# Substitutions in a minibinder against the ubiquinol-cytochrome c reductase iron-sulfur subunit

Target sequence: MDIAAVERGQSIKVMWRGKPVFIRNRTDKEIEEAKAVDLSDLRDPQTDDERTKPGHEQWLVMVGVCTHLGCVPLGEAGDFGGWFCPCHGSHYDTAGRIRKGPAPLNLEVPDYQFISDDRILVG

Starting binder: SKEEFNFYAKQQPNYYEKFEKAKENGEGDKYLYLMIKVLQKMMSNEDLLLTLYNMLEKGGFSEKEEKVIREAIEYLESQ

Predicted structure:
């Protein structure tokens, strides 16, 4: 996947195995917010570092499928600066972690790797 | 609009609670239909189609509820 055109503060949605994959080039504020969250406040504890790649911490790559019933979350929405699932009101933070609502788990980070600074391979 | 989106977003916890109660009473299909109508105002048709397919894959819906989902899919794909 070519991500060269995705600027800071922008997201794209790419179809992968019939599911949307969200790729966001996060702002410094979004990264700071994600890293500032205490793990004890998380329903599904994961650090921001566990959800990103070393040297590419601005890039957040997630399967855009709510972990409650599978609805597609809406970006730049909700009370935590990240994603909002419109089906039952789950709120995900700037690292795509569940913060409020009925969803039990964070948005899935798929297996992927950077093959260059501007290209990723999912799966 | 953003104001319209925020209004519907604030209603979503109430719809979930009502849906669960309606399932207990055998009326889950009626409330699911209403939920889908609200989702049409909050989501693109593409995202709503993906949502409806994901719901069928996950399961846990009655035969009547699945019919509502499949009819919504059929409608959206015909457009």
């Amino acid at each position: 996947m070519d991500i060269a055109a995705v600027e800071r503060g922008q997201s794209i949605k790419v179809m992968w195995r019939g599911k949307p994959v969200f790729i966001r080039n996060r702002t410094d504020k979004e990264i700071e917010e994600a890293k500032a969250v205490d793990l004890s406040d998380l329903r599904d504890p994961q650090t921001d570092d566990e959800r990103t790649k070393p040297g590419h911490e601005q890039w957040l790559v997630m399967v855009g499928v709510c972990t409650h019933l599978g609805c597609v979350p809406l970006g730049e929405a909700g009370d935590f600066g990240g994603w909002f699932c419109p089906c039952h009101g789950s709120h995900y933070d700037t690292a795509g972690r569940i913060r409020k609502g009925p969803a039990p788990l964070n948005l899935e980070v798929p297996d992927y790797q950077f093959i260059s600074d501007d290209r990723i391979l999912v799966g | 609009s953003k104001e319209e989106f925020n209004f519907y977003a604030k209603q979503q916890p109430n719809y979930y609670e009502k849906f669960e109660k309606a399932k207990e009473n055998g009326e889950g299909d009626k409330y699911l239909y209403l939920m889908i109508k609200v989702l049409q105002k909050m989501m693109s048709n593409e995202d709503l189609l993906l949502t409806l397919y994901n719901m069928l894959e996950k399961g846990g819906f009655s035969e009547k509820e699945e019919k509502v989902i499949r009819e919504a899919i059929e409608y959206l794909e015909s457009q």

All structures and binding effects described here come from computation, not measurement.

## 1. E24->K

What does reversing a charge in the binder's helix 1 do?

Result: Predicted affinity is essentially unchanged. Neither glutamate nor lysine keeps a steady hold on the target, although binder M35 gains contact with target H88. The starting design remains the template, the design on which the next variant is built.

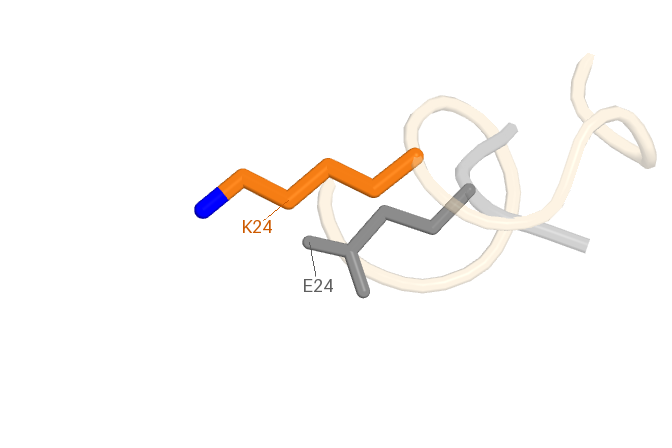
E24->K, with no target residue near enough to draw; close-ups show the old side chain in gray, the new in orange and target residues in blue. Throughout, dashed lines are the polar contacts of just the one model drawn; the discussion ignores those that don't recur across predictions.

## 2. T51->G

What happens when this helix 3 threonine loses its side chain?

Result: The calculation has no real preference. T51 lies against target C71 and hydrogen-bonds to the V72 backbone, whereas glycine only grazes L69, G70 and C71. Binder N54 also loses its hydrogen bond to target K19. These contacts seem dispensable, but the template keeps T51.

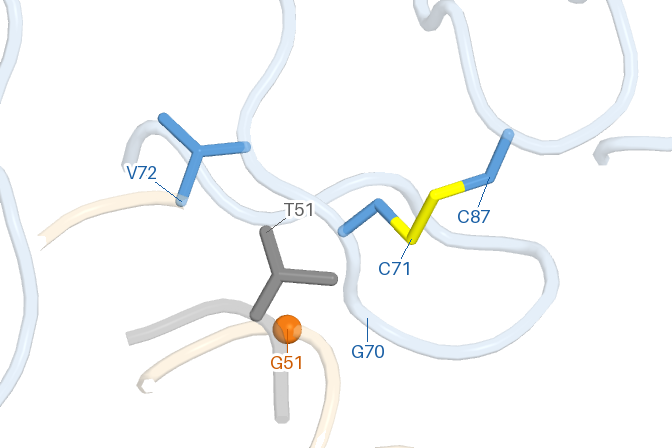
T51->G beside target G70, C71, V72 and C87.

## 3. P13->L

How does leucine compare with proline within helix 1?

Result: Predicted affinity rises sharply, and this variant becomes the template. Proline makes no steady target contact, and leucine merely brushes target H88 and G89. Binder Q12 loses its hydrogen bond to the target's P86 backbone, and binder K58 leaves target H68.

The contacts hardly explain the gain. Proline lacks the backbone NH that helical hydrogen bonding uses, so leucine may give a better-formed helix.

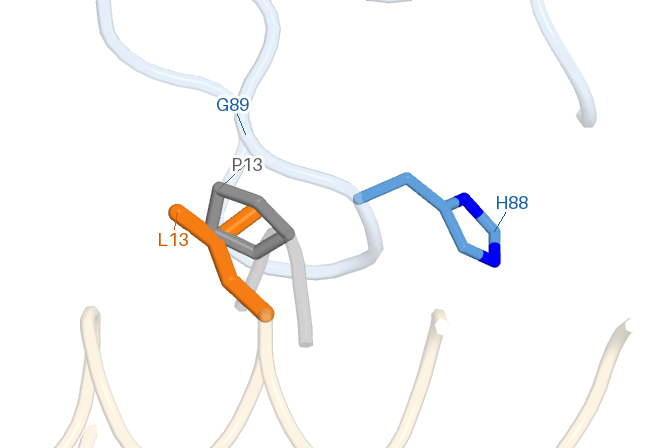
P13->L beside target H88 and G89.

## 4. N54->L

What if a polar side chain in helix 3 becomes a hydrophobic one of similar size?

Result: The modelled interaction gets weaker, so N54 stays. Asparagine rests on target G70 and hydrogen-bonds to its backbone and to K19. Leucine's side chain can form neither bond and only skims V65, G70 and V72. The salt bridge from binder E57 to target K19 also goes. This site probably needs a polar partner.

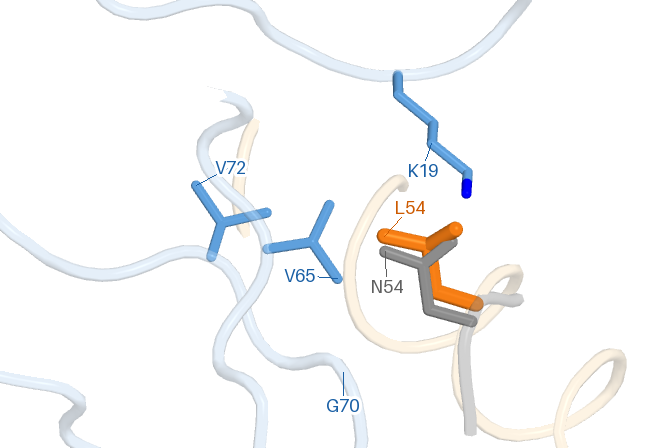
N54->L among target K19, V65, G70 and V72.

## 5. T51->G

How does glycine at position 51 fare in a template carrying L13?

Result: It is strongly favored by the calculation and joins the template. As before, threonine's contacts with target C71 and V72 give way to light touches on L69, G70 and C71. This time binder M55 settles against target C87. Meanwhile binder M43, L50 and N54 lose contact with target V72, M15 and K19, respectively.

Removing the side chain may let helix 3 sit differently against this loop. The same substitution was neutral before L13, so its value depends on the rest of the binder.

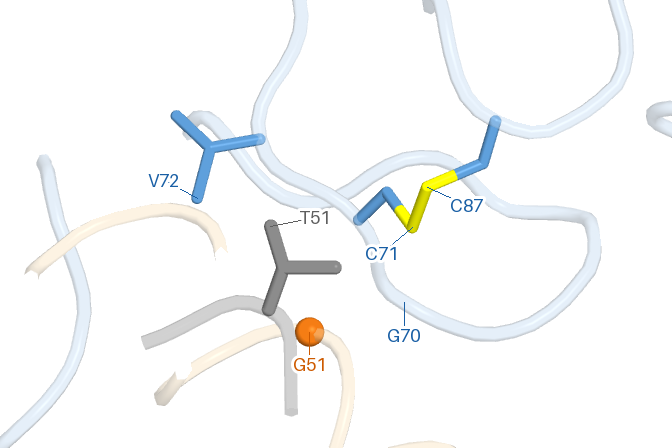
T51->G in the L13 template, beside target G70, C71, V72 and C87.

## 6. N54->L

What does leucine at position 54 do with G51 in place?

Result: Predicted affinity falls steeply, and the template is kept. The variant has no reliably modelled binding position. In this template N54 contacts only target G70, so its hydrogen bond to that backbone is the likely critical loss.

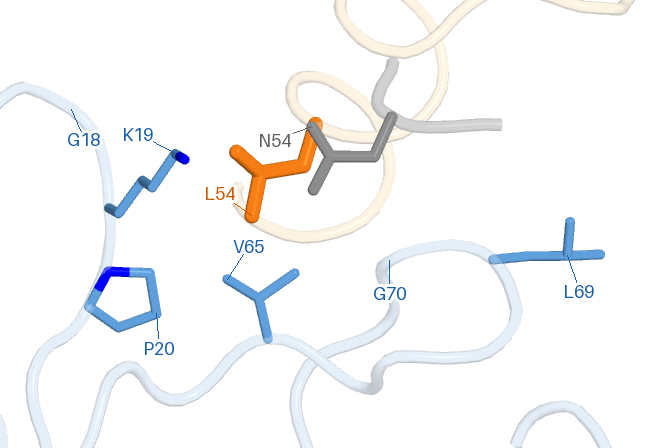
N54->L in the G51 template, near target G18, K19, P20, V65, L69 and G70.

## 7. K67->E

Does a charge reversal in helix 4 matter?

Result: The variant is level with the template by the score and is not adopted. Neither residue has a lasting contact with the target. As at binder position 24, charge away from the interface appears to count for little.

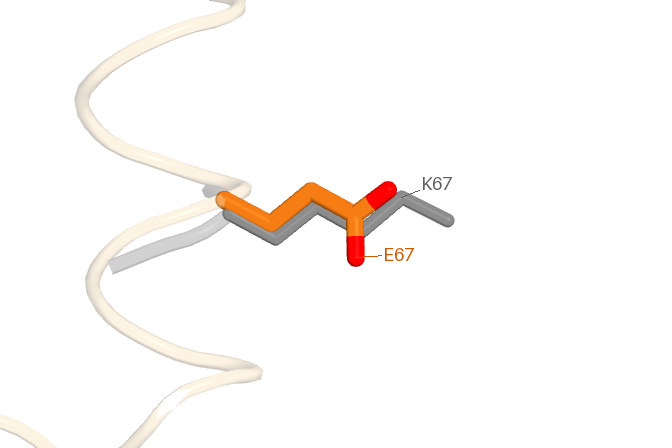
K67->E, with no target residue close enough to show.

## 8. Q12->L

What follows from exchanging a helix 1 amide for a hydrocarbon side chain?

Result: The calculation strongly disfavors it, so Q12 is retained. In the current template, glutamine hydrogen-bonds to the backbone of target C87. Leucine's side chain cannot, and the complex is no longer placed with confidence. This suggests another polar anchor on the target's backbone.

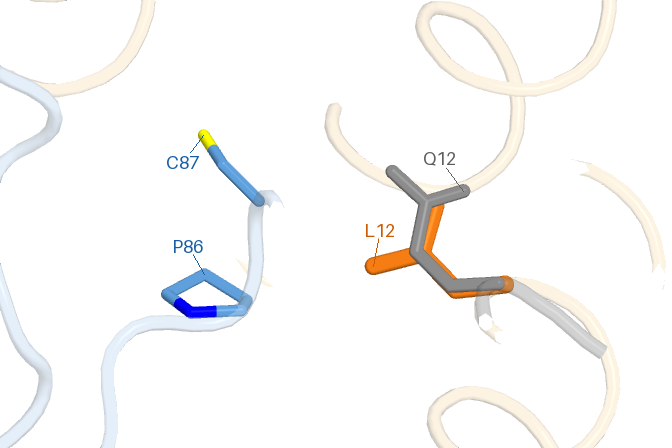
Q12->L beside target P86 and C87.

## 9. L50->E

How does the design respond to an acidic residue at this helix 3 position?

Result: The modelled interaction gets much weaker, and L50 remains. Leucine nestles against target P20 and V72, while the glutamate variant yields no dependable arrangement. Burying a charge against these nonpolar residues would probably cost hydration with little in return.

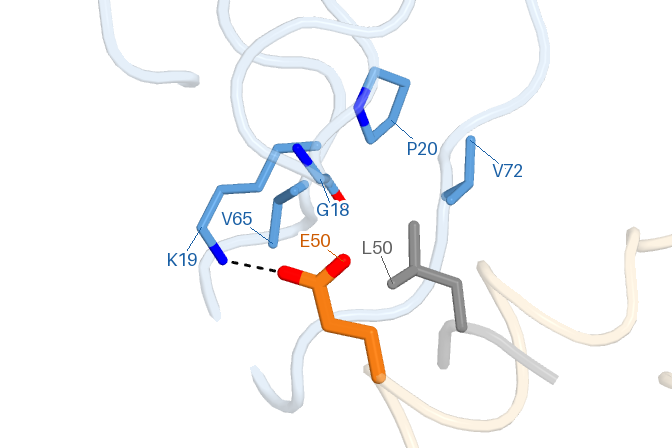
L50->E near target G18, K19, P20, V65 and V72.

## 10. F5->A

What is the effect of trimming an aromatic residue near the start of helix 1?

Result: Predicted affinity holds about steady, and the template stands. F5 lies against target L74 and F84, whereas alanine makes no sustained contact. A hydrophobic contact can look convincing in a structure yet apparently contribute little.

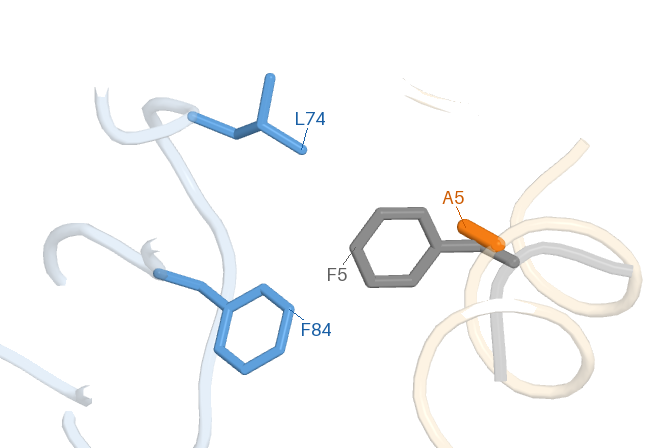
F5->A beside target L74 and F84.

## 11. L50->V

What about a shorter, branched side chain at position 50?

Result: The two designs are about equal by the score, so leucine stays. Valine gives up target P20 but still presses on V72. Nonpolar contact with V72 may be enough here.

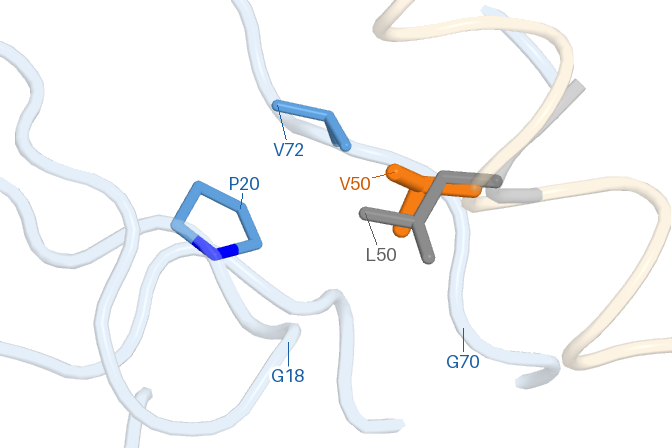
L50->V near target G18, P20, G70 and V72.

## 12. Y16->Q

How does an amide compare with an aromatic ring at this helix 1 position?

Result: The variant is far inferior by the score and is dropped. Y16 rests against target H88. Glutamine keeps that contact and even adds a hydrogen bond to the H88 backbone, so a tally of contacts would mislead. Tyrosine's broad, rigid ring may suit the histidine better than a flexible chain does.

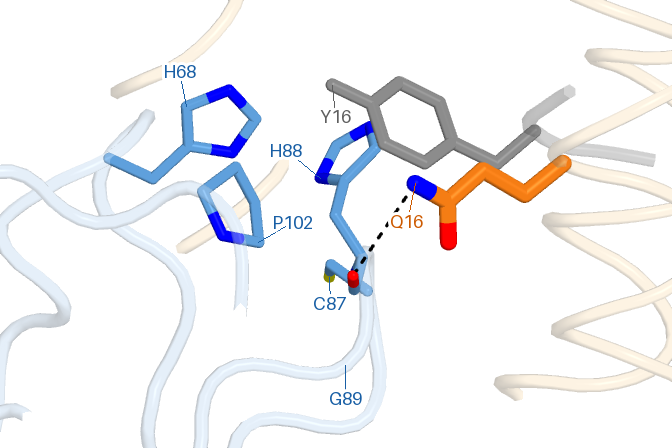
Y16->Q among target H68, C87, H88, G89 and P102.

## 13. K58->S

What happens when a long helix 3 side chain becomes short and polar?

Result: Predicted affinity falls, and K58 is kept. Lysine leans on target L69, which serine scarcely reaches, and binder M55 loses its contact with target C87. Lysine probably serves here through the hydrocarbon part of its side chain.

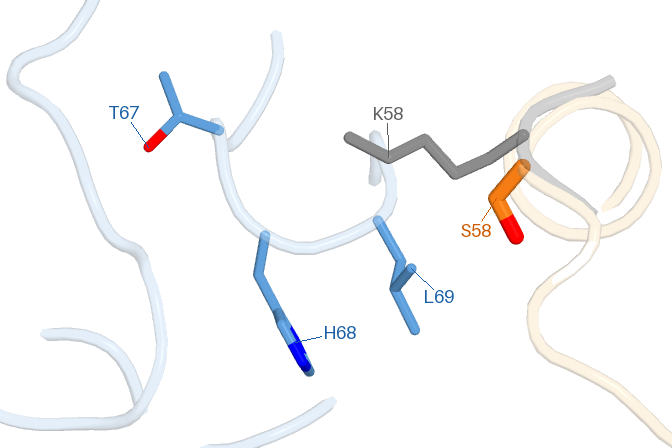
K58->S beside target T67, H68 and L69.

## 14. M43->I

How does isoleucine fare in the loop after helix 2?

Result: It is disfavored by the calculation, leaving M43 in place. Methionine touches target P86, while isoleucine touches both P86 and L74. The contacts do not explain the decline; a stiffer, beta-branched residue may fit this binder loop less well.

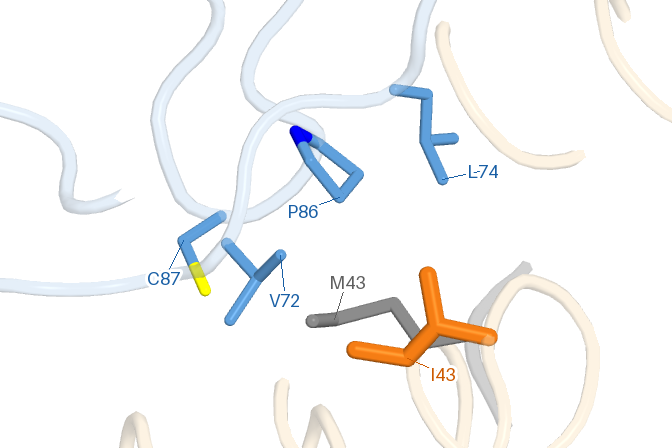
M43->I near target V72, L74, P86 and C87.

## 15. N54->A

What does a small side chain do at position 54?

Result: Predicted affinity drops heavily, so the template keeps asparagine. Alanine cannot reproduce its hydrogen bond to the target's G70 backbone, and the binder's placement becomes uncertain. With both alanine and leucine disfavored, the missing amide is a likelier cause than size alone.

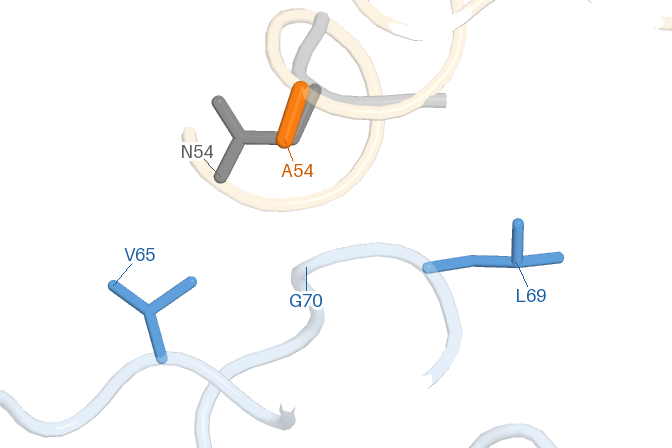
N54->A near target V65, L69 and G70.

## 16. L50->A

What if position 50 carries only a methyl group?

Result: The modelled interaction weakens greatly, and the variant is set aside. Leucine covers target P20 and V72, but alanine just grazes V72. Gains elsewhere do not compensate: binder N54 and E57 form a hydrogen bond and a salt bridge with target K19, and binder M55 meets target L69. Taken with the valine and glutamate variants, this suggests a need for nonpolar bulk.

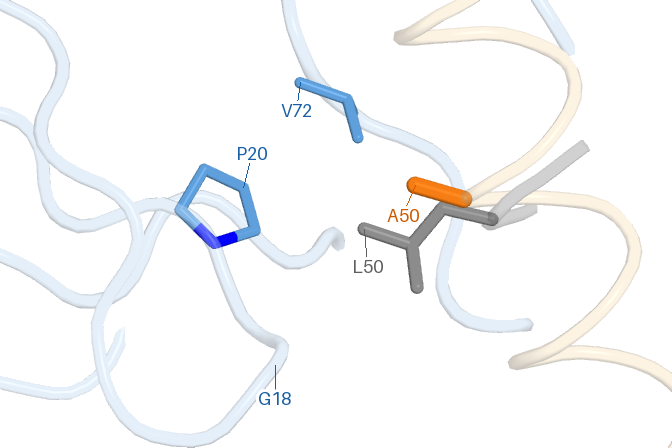
L50->A near target G18, P20 and V72.

## 17. M55->F

How does an aromatic ring compare with methionine in helix 3?

Result: The modelled interaction is about as strong as before, and M55 stays. Methionine contacts target C87, while phenylalanine spreads across L69, C71, C87 and H88. There seems to be room for the ring, but the wider contact brings no clear predicted benefit.

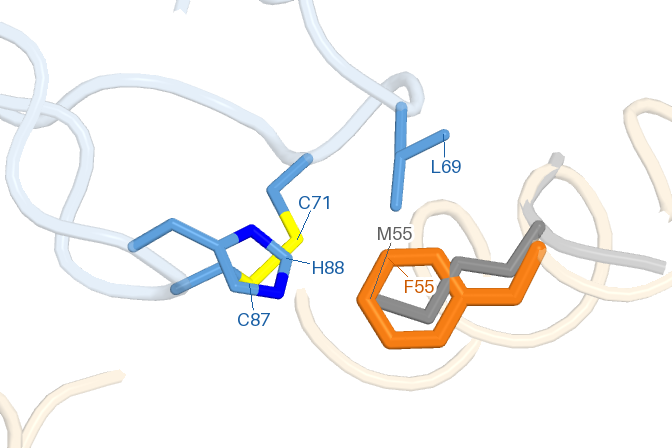
M55->F among target L69, C71, C87 and H88.

## 18. Y16->L

What does an aliphatic side chain do at position 16?

Result: The variant is inferior by the score, though less severely than with glutamine, and Y16 remains. Leucine still lies against target H88. Binder Q12 gains a hydrogen bond to the target's P86 backbone, while binder F5 and L50 lose target F84 and V72, respectively. Hydrophobicity may replace only part of what the ring supplies.

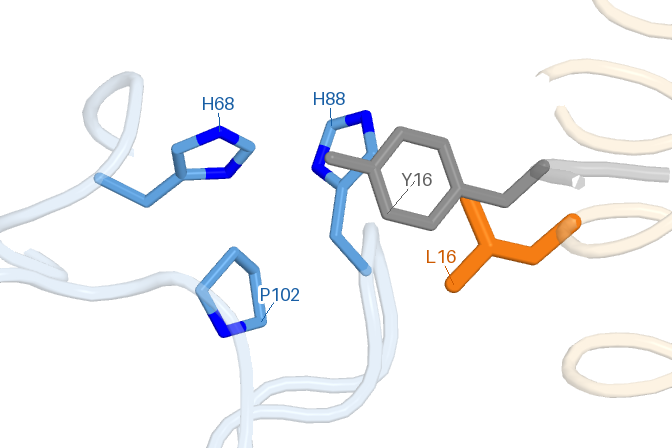
Y16->L near target H68, H88 and P102.

## 19. M35->L

What comes of swapping one hydrophobic residue for another in helix 2?

Result: The calculation disfavors this by a wide margin, and M35 is retained. Methionine only brushes target C87 and H88, yet with leucine no trustworthy binding position emerges. Such light contact does not explain the loss. Leucine's branching may disturb the packing within the binder or against this target loop.

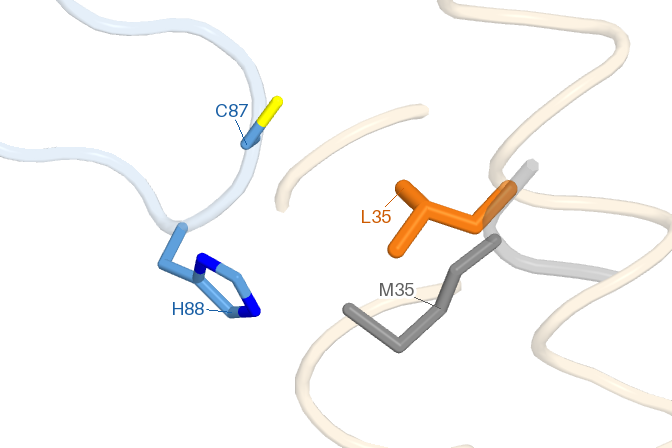
M35->L beside target C87 and H88.

## What the predictions favor against this target

The best design is variant 5, carrying P13->L + T51->G. It is far superior to the start by the score, and its interface is modelled with confidence.

Its sequence: SKEEFNFYAKQQLNYYEKFEKAKENGEGDKYLYLMIKVLQKMMSNEDLLLGLYNMLEKGGFSEKEEKVIREAIEYLESQ

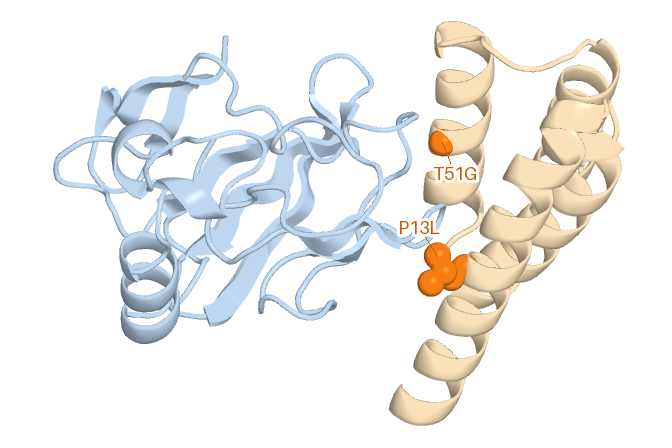
The whole final complex, with the target in pale blue, the binder in pale orange and side chains that differ from the start as orange spheres.

The predictions favor a binder that grips two target loops, around G70 and C87, with amides that bond to the backbone: N54 to target G70 and Q12 to target C87. Around these anchors they favor nonpolar bulk at binder position 50 against target V72 (leucine or valine), tyrosine at 16 against target H88, and lysine's long side chain at 58 against target L69. Methionine is preferred over the branched alternatives tried at 35 and 43, while 55 accepts methionine or phenylalanine. Leucine is favored over proline at 13 and, with L13 present, glycine over threonine at 51.

Binder A9, L39, M42 and D47, the last forming a salt bridge with target K13, also line the interface but are untested. The ring at binder position 5 and the charges at 24 and 67 appear to matter little.

The calculations argue against making either amide anchor nonpolar, putting glutamate or alanine at 50, removing the ring at 16, or shortening 58 to serine. Extra contacts alone are no reason to expect higher predicted affinity.